The target was the SMODS and SLOG-associating 2TM effector domain-containing protein from Streptomyces.

Target sequence: MSLIPDGIPESHRAIAQEADRIHESALWSAQGQFEQAKLWRLINLMLGVPAAALAAISGGTALGGDLGIWPGVLALISAAFSATLTTVNASRRMTQAQASASAYLELQTAARQFLTIDLADLSREDARDALRNLTNTRDELNKTSDPPGRLAYKKSSKNISGGGQSYATDEGE

Starting minibinder sequence: MDEMLEEFVEFLADFIENAEDDNVEDYIRRFNEMLAKYDDDPEDTRIMKIFLIDYFLLALALFLIKEYLRRHHN

Predicted structure:
């Protein structure tokens, strides 16, 4: 969905086109980061719940007596789940993805408001400065955000090849 | 990653249903072969492999406990 207003001055057209690209890119990136946060949340639960459950079963079976080494084996497996959870730091990665998604939504909103509200009333110099600020914000978010995983990237590539580069815009109708 | 996870879920279901003392080593070999299909270069793939290893180790331990209890059931 293009947000470029009709009837803008020709002097602002390139600025508007670049801001519209930033708006679409930010929306796409926010969606990717939300999907990454969901993945990390799932990984966090699928490692943490077994770690807690196995520790409880290990303790219960140890109190039960004659299971030999098996309470110890279950405790070691619980420790493996806990170590994996700590090493991959899924909770932190989930939180970082959520923060990145929110920041991209803020950029998307700023670009939308620039295009639909501010641009018509700005001088070319002021519009160019606003675009520079949007671009700097995008560049900072791209530098500090974890990229989507390989799976999310492959799905995006298939969608782009099937319907062009603006699938999110098409779905947003 | 969806492919690796789907393959693992089918593998795990087969293991839970059909594992016995005489075929468990074959399941271990099949699991290692399944992991070897995917490159470790992406960090997400390495994380997924560790995740699958944890779950297969759990399944193996539960199988071995089940066989221990069956042999010592009187």

All structures and binding effects described here came from computation, and none was measured.

## Mutant 1

The starting binder, the first reference, was changed from methionine 1 to phenylalanine and isoleucine 47 to glutamate. Its terminal Met1 had touched target Leu151, while Ile47, in helix 3, lay against target Trp40 and Val88. The predicted verdict was reduced binding, and the reference was kept. No reliable binding arrangement emerged. A charge among nonpolar side chains was a plausible cause, although the two mutations were not separated.

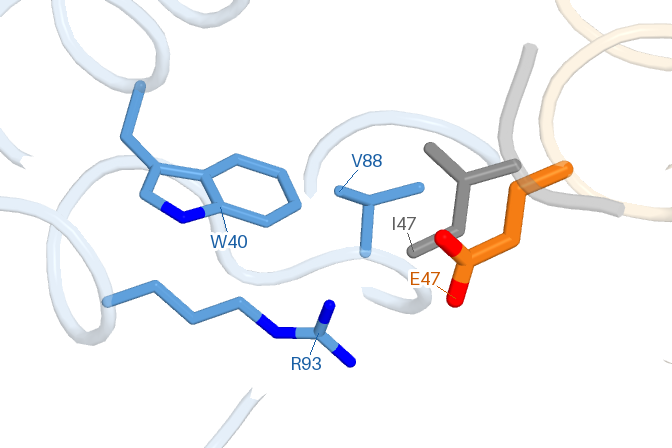
Binder isoleucine 47 (gray) to glutamate (orange), with target Trp40, Val88 and Arg93 in blue. In every panel, a dashed line is a polar contact in that particular model; a bond that most other predictions lack is treated as absent in the text.

## Mutant 2

Farther along helix 3, the mutations were alanine 61 to tyrosine and leucine 64 to tryptophan. Ala61 had grazed target Trp70, Val73 and Ile77, and Leu64 had rested on that same tryptophan. The modelled interface became weaker, and neither mutation was retained. The binder could not be placed with confidence, perhaps because the bulky rings lacked room.

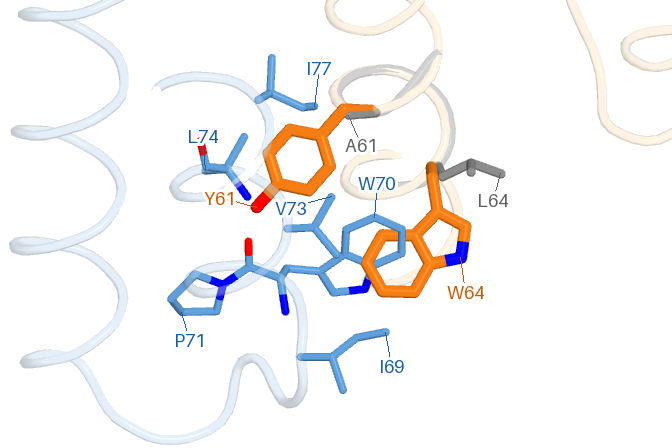
Alanine 61 to tyrosine and leucine 64 to tryptophan, overlaid on the reference pose near target Trp70, Val73 and Ile77.

## Mutant 3

Aspartate 2 to proline, in helix 1, was paired with glutamate 43 to glycine, in helix 3. Asp2 had contacted target Leu151, and Glu43 had formed a salt bridge with target Arg93. The mutant was expected to bind about as tightly, so the reference stood. Neither new residue held a lasting contact, which suggested that the two original interactions contributed little.

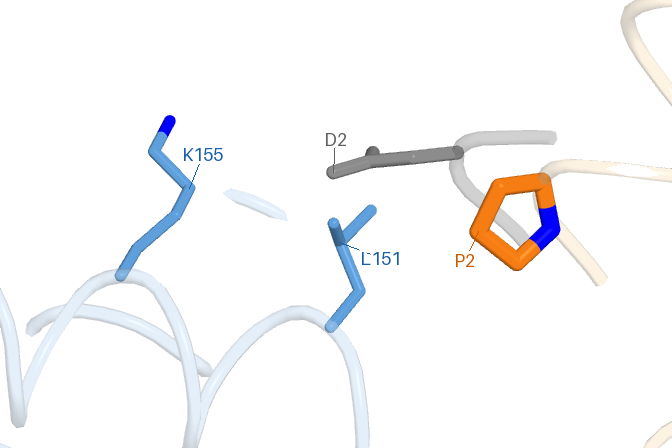
Aspartate 2 to proline, beside target Leu151 and Lys155.

## Mutant 4

This mutant combined methionine 1 to serine with isoleucine 65 to methionine. Met1 had met target Leu151, and Ile65, in helix 3, had leaned on target Trp70 and Leu74. With both installed, the binder proved superior in the prediction and became the reference. Ser1 had no persistent partner, and Met65 kept only target Trp70. Flexible methionine may have fitted that ring more comfortably than branched isoleucine, but the contacts did not explain the gain.

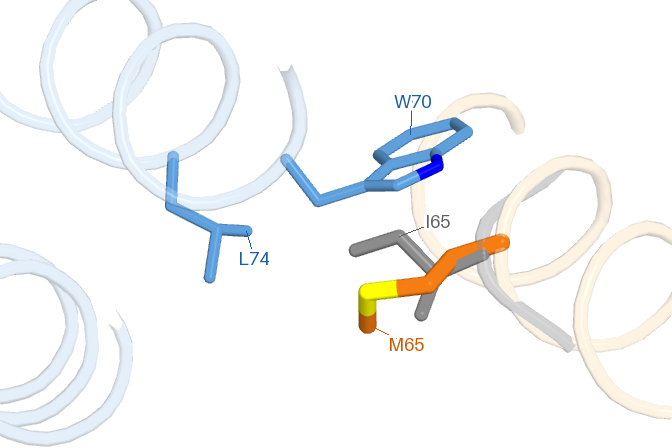
Isoleucine 65 to methionine, with target Trp70 and Leu74.

## Mutant 5

The middle of helix 3 received aspartate 54 to threonine and tyrosine 55 to valine. Both original residues had touched target Phe81. Asp54 also hydrogen-bonded to target Thr84, while Tyr55 lay against target Met46 and hydrogen-bonded to its backbone. The pair made for a far worse predicted binder and was discarded. No dependable complex was obtained. Valine has neither a ring nor a side-chain hydrogen-bond donor, a likely handicap, though threonine could also have contributed.

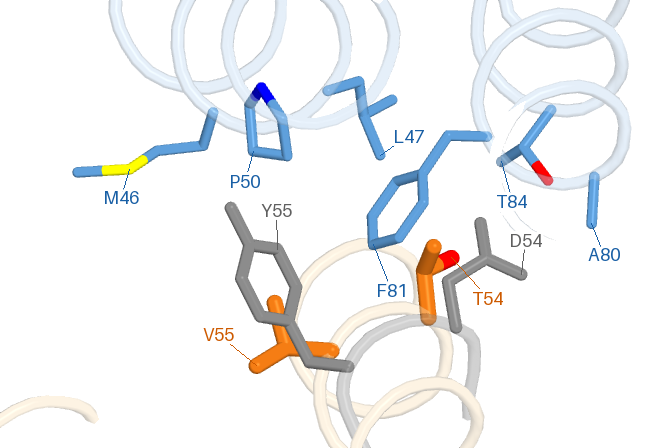
Aspartate 54 to threonine and tyrosine 55 to valine, near target Met46, Phe81 and Thr84.

## Mutant 6

Aspartate 44 to asparagine accompanied leucine 64 to phenylalanine. Asp44, early in helix 3, had brushed target Gly149 and Arg150, and Leu64 had contacted target Trp70. The computed result was essentially no change in binding, and the reference remained. Asn44 lightly touched target Trp40, Phe64 stayed on target Trp70, and binder Met65 reached target Leu74. Position 64 apparently accepted a ring, which cast more suspicion on Tyr61 in mutant 2.

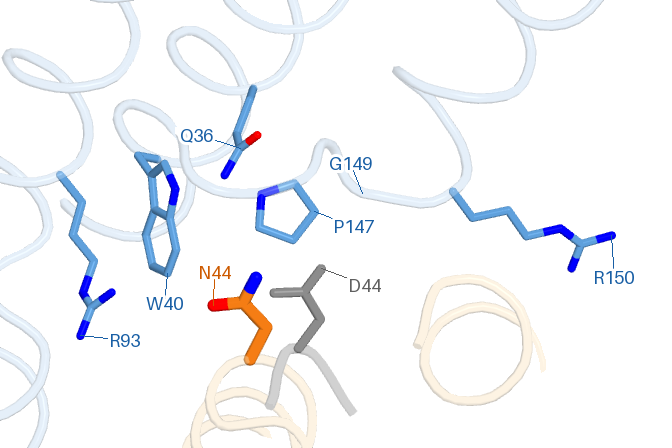
Aspartate 44 to asparagine, among target Trp40, Gly149 and Arg150.

## Mutant 7

Here the mutations were isoleucine 47 to valine and alanine 61 to phenylalanine. Ile47 had sat against target Trp40 and Val88, whereas Ala61 only just reached target Trp70, Val73 and Ile77. The verdict was greatly reduced predicted binding, and both were dropped. The binder's position was left uncertain. Crowding at position 61 would agree with mutant 2, although shortening residue 47 might also have cost packing.

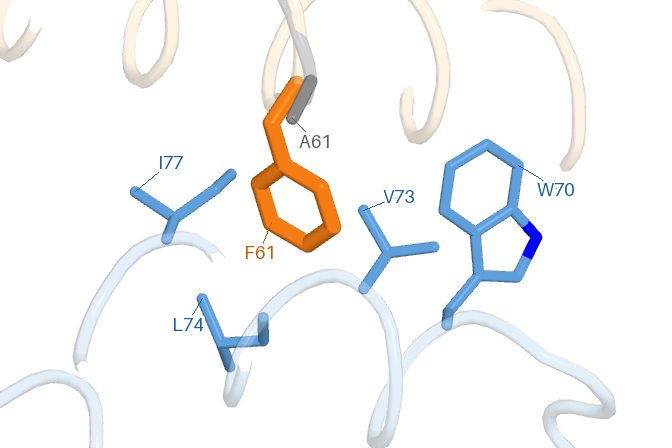
Alanine 61 to phenylalanine, facing target Trp70, Val73, Leu74 and Ile77.

## Mutant 8

Aspartate 2 to isoleucine was combined with tyrosine 55 to phenylalanine. Asp2 had touched target Leu151, and Tyr55 had packed against target Met46 and Phe81, hydrogen-bonding to the Met46 backbone. Under these mutations the predicted interface weakened, leaving the reference in place. The binder shifted, and Ile2 made no stable contact. Phe55 kept both packing partners but, lacking a hydroxyl, lost the hydrogen bond. Since Asp2 had seemed dispensable in mutant 3, that bond was the likelier explanation.

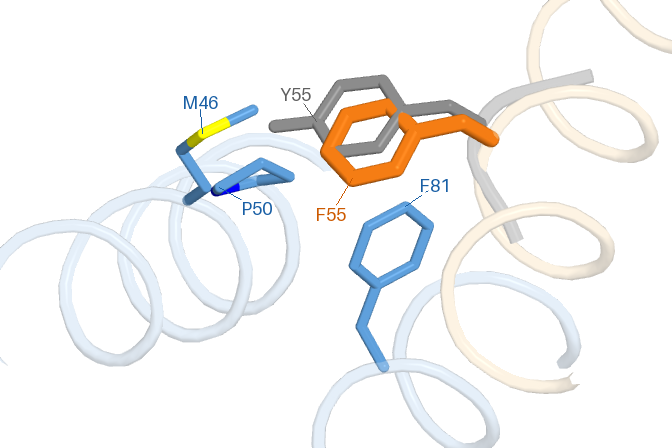
Tyrosine 55 to phenylalanine, with target Met46, Pro50 and Phe81.

## Mutant 9

Aspartate 44 to glutamate was paired with tyrosine 55 to tryptophan. Asp44 had skimmed target Gly149 and Arg150, while Tyr55 had contacted target Met46 and Phe81 and supplied the backbone hydrogen bond. The pair was predicted to leave the binder holding more tightly, and this mutant became the reference. Glu44 found no consistent partner. Trp55 preserved the tyrosine's interactions and regained target Pro50, a contact seen in the starting design. Its indole probably helped by offering a broader surface while still providing a donor, though its effect was not isolated.

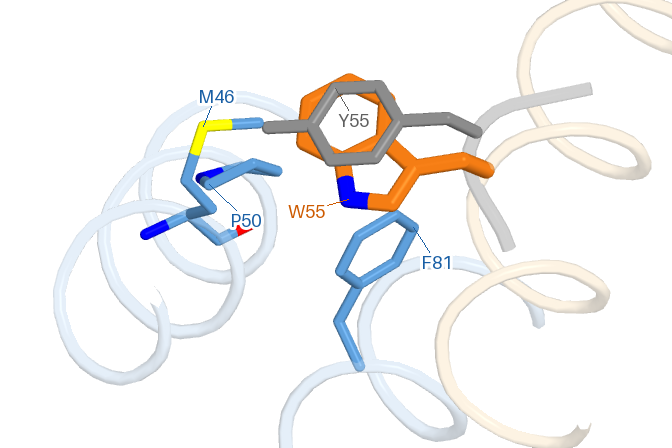
Tyrosine 55 to tryptophan, with target Met46, Pro50 and Phe81.

## Mutant 10

Helix 3 next received isoleucine 47 to leucine and leucine 58 to phenylalanine. In the reference, Ile47 touched target Val88, and Leu58 nestled among target Leu54, Ile77 and Phe81. With these installed, the modelled binder proved inferior and was set aside. Leu47 maintained its contact, but Phe58 lost target Ile77. A flat ring may have matched this hydrophobic patch less well than leucine's forked tip.

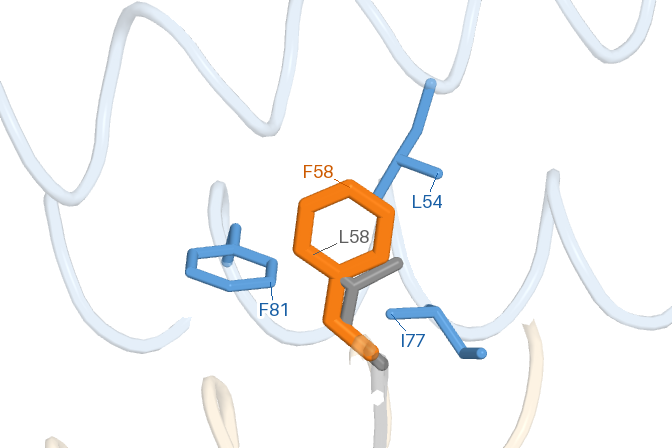
Leucine 58 to phenylalanine, among target Leu54, Ile77 and Phe81.

## Mutant 11

This mutant carried aspartate 54 to leucine and tyrosine 68 to serine. Asp54 had touched target Phe81 and hydrogen-bonded to target Thr84; Tyr68, late in helix 3, had rested on target Trp70. The mutations made for a much worse binder in the calculation and were rejected. The binder moved, and its Ile50 parted from target Thr84. Leu54 contacted target Ala80, Phe81 and Thr84 without a hydrogen bond, and Ser68 scarcely reached target Trp70. Added nonpolar contact apparently could not offset the missing bond, the missing ring, or both.

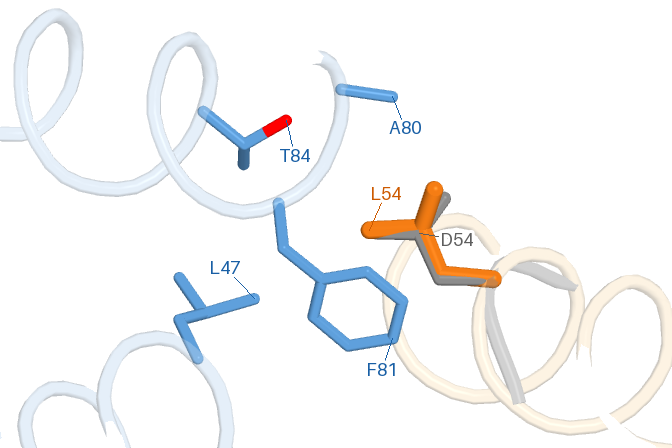
Aspartate 54 to leucine near target Ala80, Phe81 and Thr84, with the reference binder overlaid on the new pose.

## Mutant 12

Leucine 57 to serine and alanine 61 to glutamate altered successive turns of helix 3. Both original residues had grazed target Ile77, and Ala61 also target Trp70 and Val73. The expected result was a large loss of binding, so neither was adopted. No trustworthy placement was found. Even lightly touching positions may have been too enclosed by hydrophobic groups to accept polar or charged side chains.

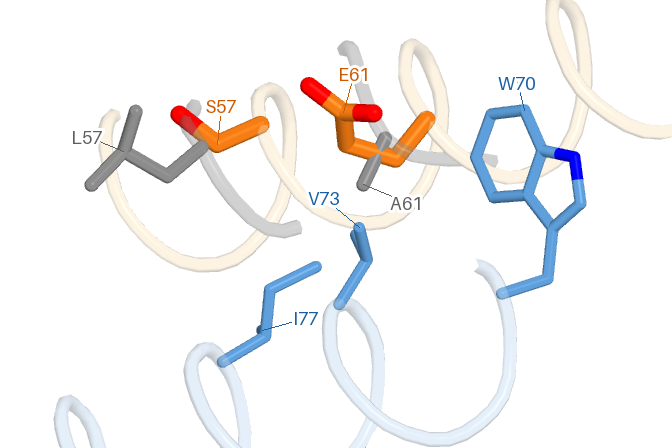
Leucine 57 to serine and alanine 61 to glutamate, opposite target Trp70, Val73 and Ile77.

## Mutant 13

Isoleucine 47 to tyrosine accompanied leucine 58 to tryptophan. Ile47 had contacted target Val88, and Leu58 target Leu54, Ile77 and Phe81. The computed verdict was sharply reduced binding, and the reference was retained. The complex was too uncertain for contacts to be assigned. Large rings plausibly overfilled one or both sites, consistent with mutant 10.

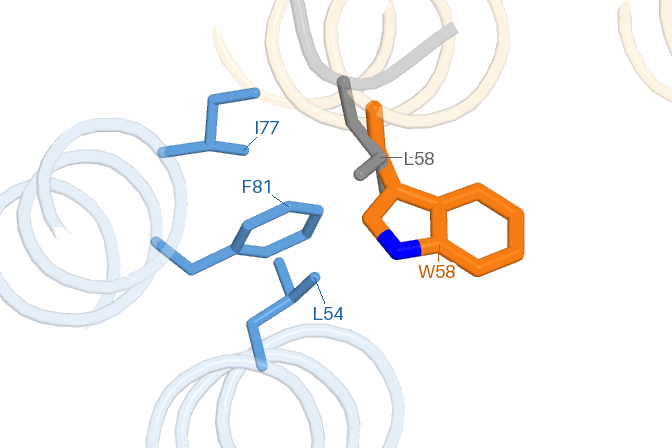
Leucine 58 to tryptophan, among target Leu54, Ile77 and Phe81.

## Mutant 14

The mutations were aspartate 54 to proline and tryptophan 55 to tyrosine. Asp54 and Trp55 had hydrogen-bonded to target Thr84 and Met46, respectively, and both touched target Phe81. The predicted interface became far weaker, and the pair was abandoned. No convincing binding mode remained. Tyrosine had served in earlier references, so proline was the stronger suspect: it removes the carboxylate and tends to distort helices.

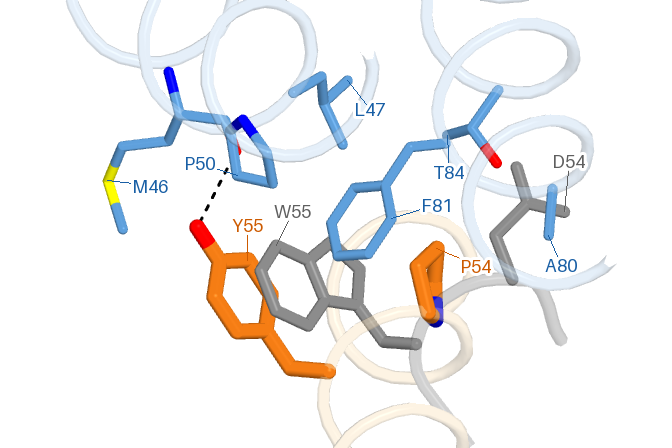
Aspartate 54 to proline and tryptophan 55 to tyrosine, near target Met46, Pro50, Phe81 and Thr84.

## Mutant 15

Phenylalanine 51 to valine was combined with leucine 64 to histidine, both in helix 3. Phe51 had lain against target Met46 and Leu47, and Leu64 against target Trp70. The mutant was predicted to bind more tightly and became the reference. Both new residues kept those partners, while binder Glu44 gained target Leu39 and binder Met48 gained target Ile43. The smaller valine may have let the helix settle closer, although histidine could have shared the credit.

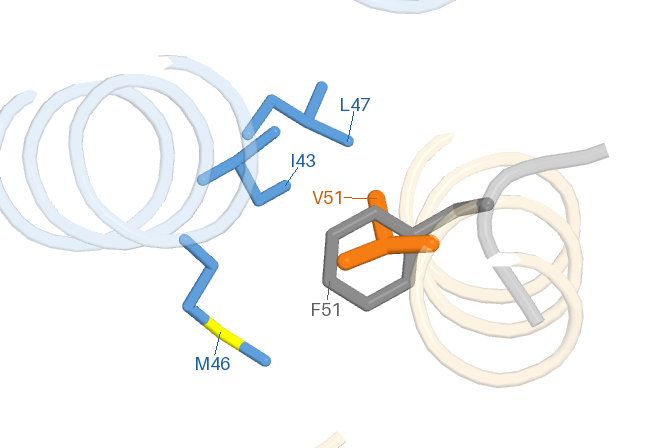
Phenylalanine 51 to valine, with target Ile43, Met46 and Leu47.

## The resulting design

Mutant 15 was the best overall, with predicted binding far better than at the start. It retained Ser1 and Met65 from mutant 4 and Glu44 and Trp55 from mutant 9, and added Val51 and His64.

Final sequence: SDEMLEEFVEFLADFIENAEDDNVEDYIRRFNEMLAKYDDDPEETRIMKIVLIDWFLLALALFHMKEYLRRHHN

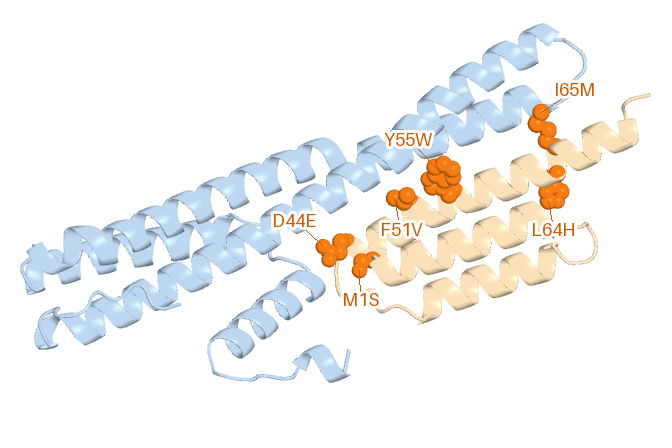
The final complex, with the target pale blue, the binder pale orange and side chains differing from the start as orange spheres.

## What the target favored

The predictions favored a binder that laid helix 3 along the target's largely hydrophobic helices. At its center, they preferred Asp54, hydrogen-bonded to target Thr84, and an aromatic donor at position 55, best tryptophan, which reached the backbone of target Met46. Around these, they favored moderately sized aliphatic residues: Ile47, Val51 and Leu58. Binder His64, Met65 and Tyr68 gathered around target Trp70, with position 64 also accepting leucine or phenylalanine. The binder's N-terminal contacts and its Glu43 salt bridge appeared less important.

Because mutations came in pairs, the individual preferences remained inferences. Within that limit, the predictions favored keeping position 61 small and avoiding large rings at 47, 58 and 61, new charges against hydrophobic patches, proline in the middle of helix 3, and the loss of either central hydrogen bond.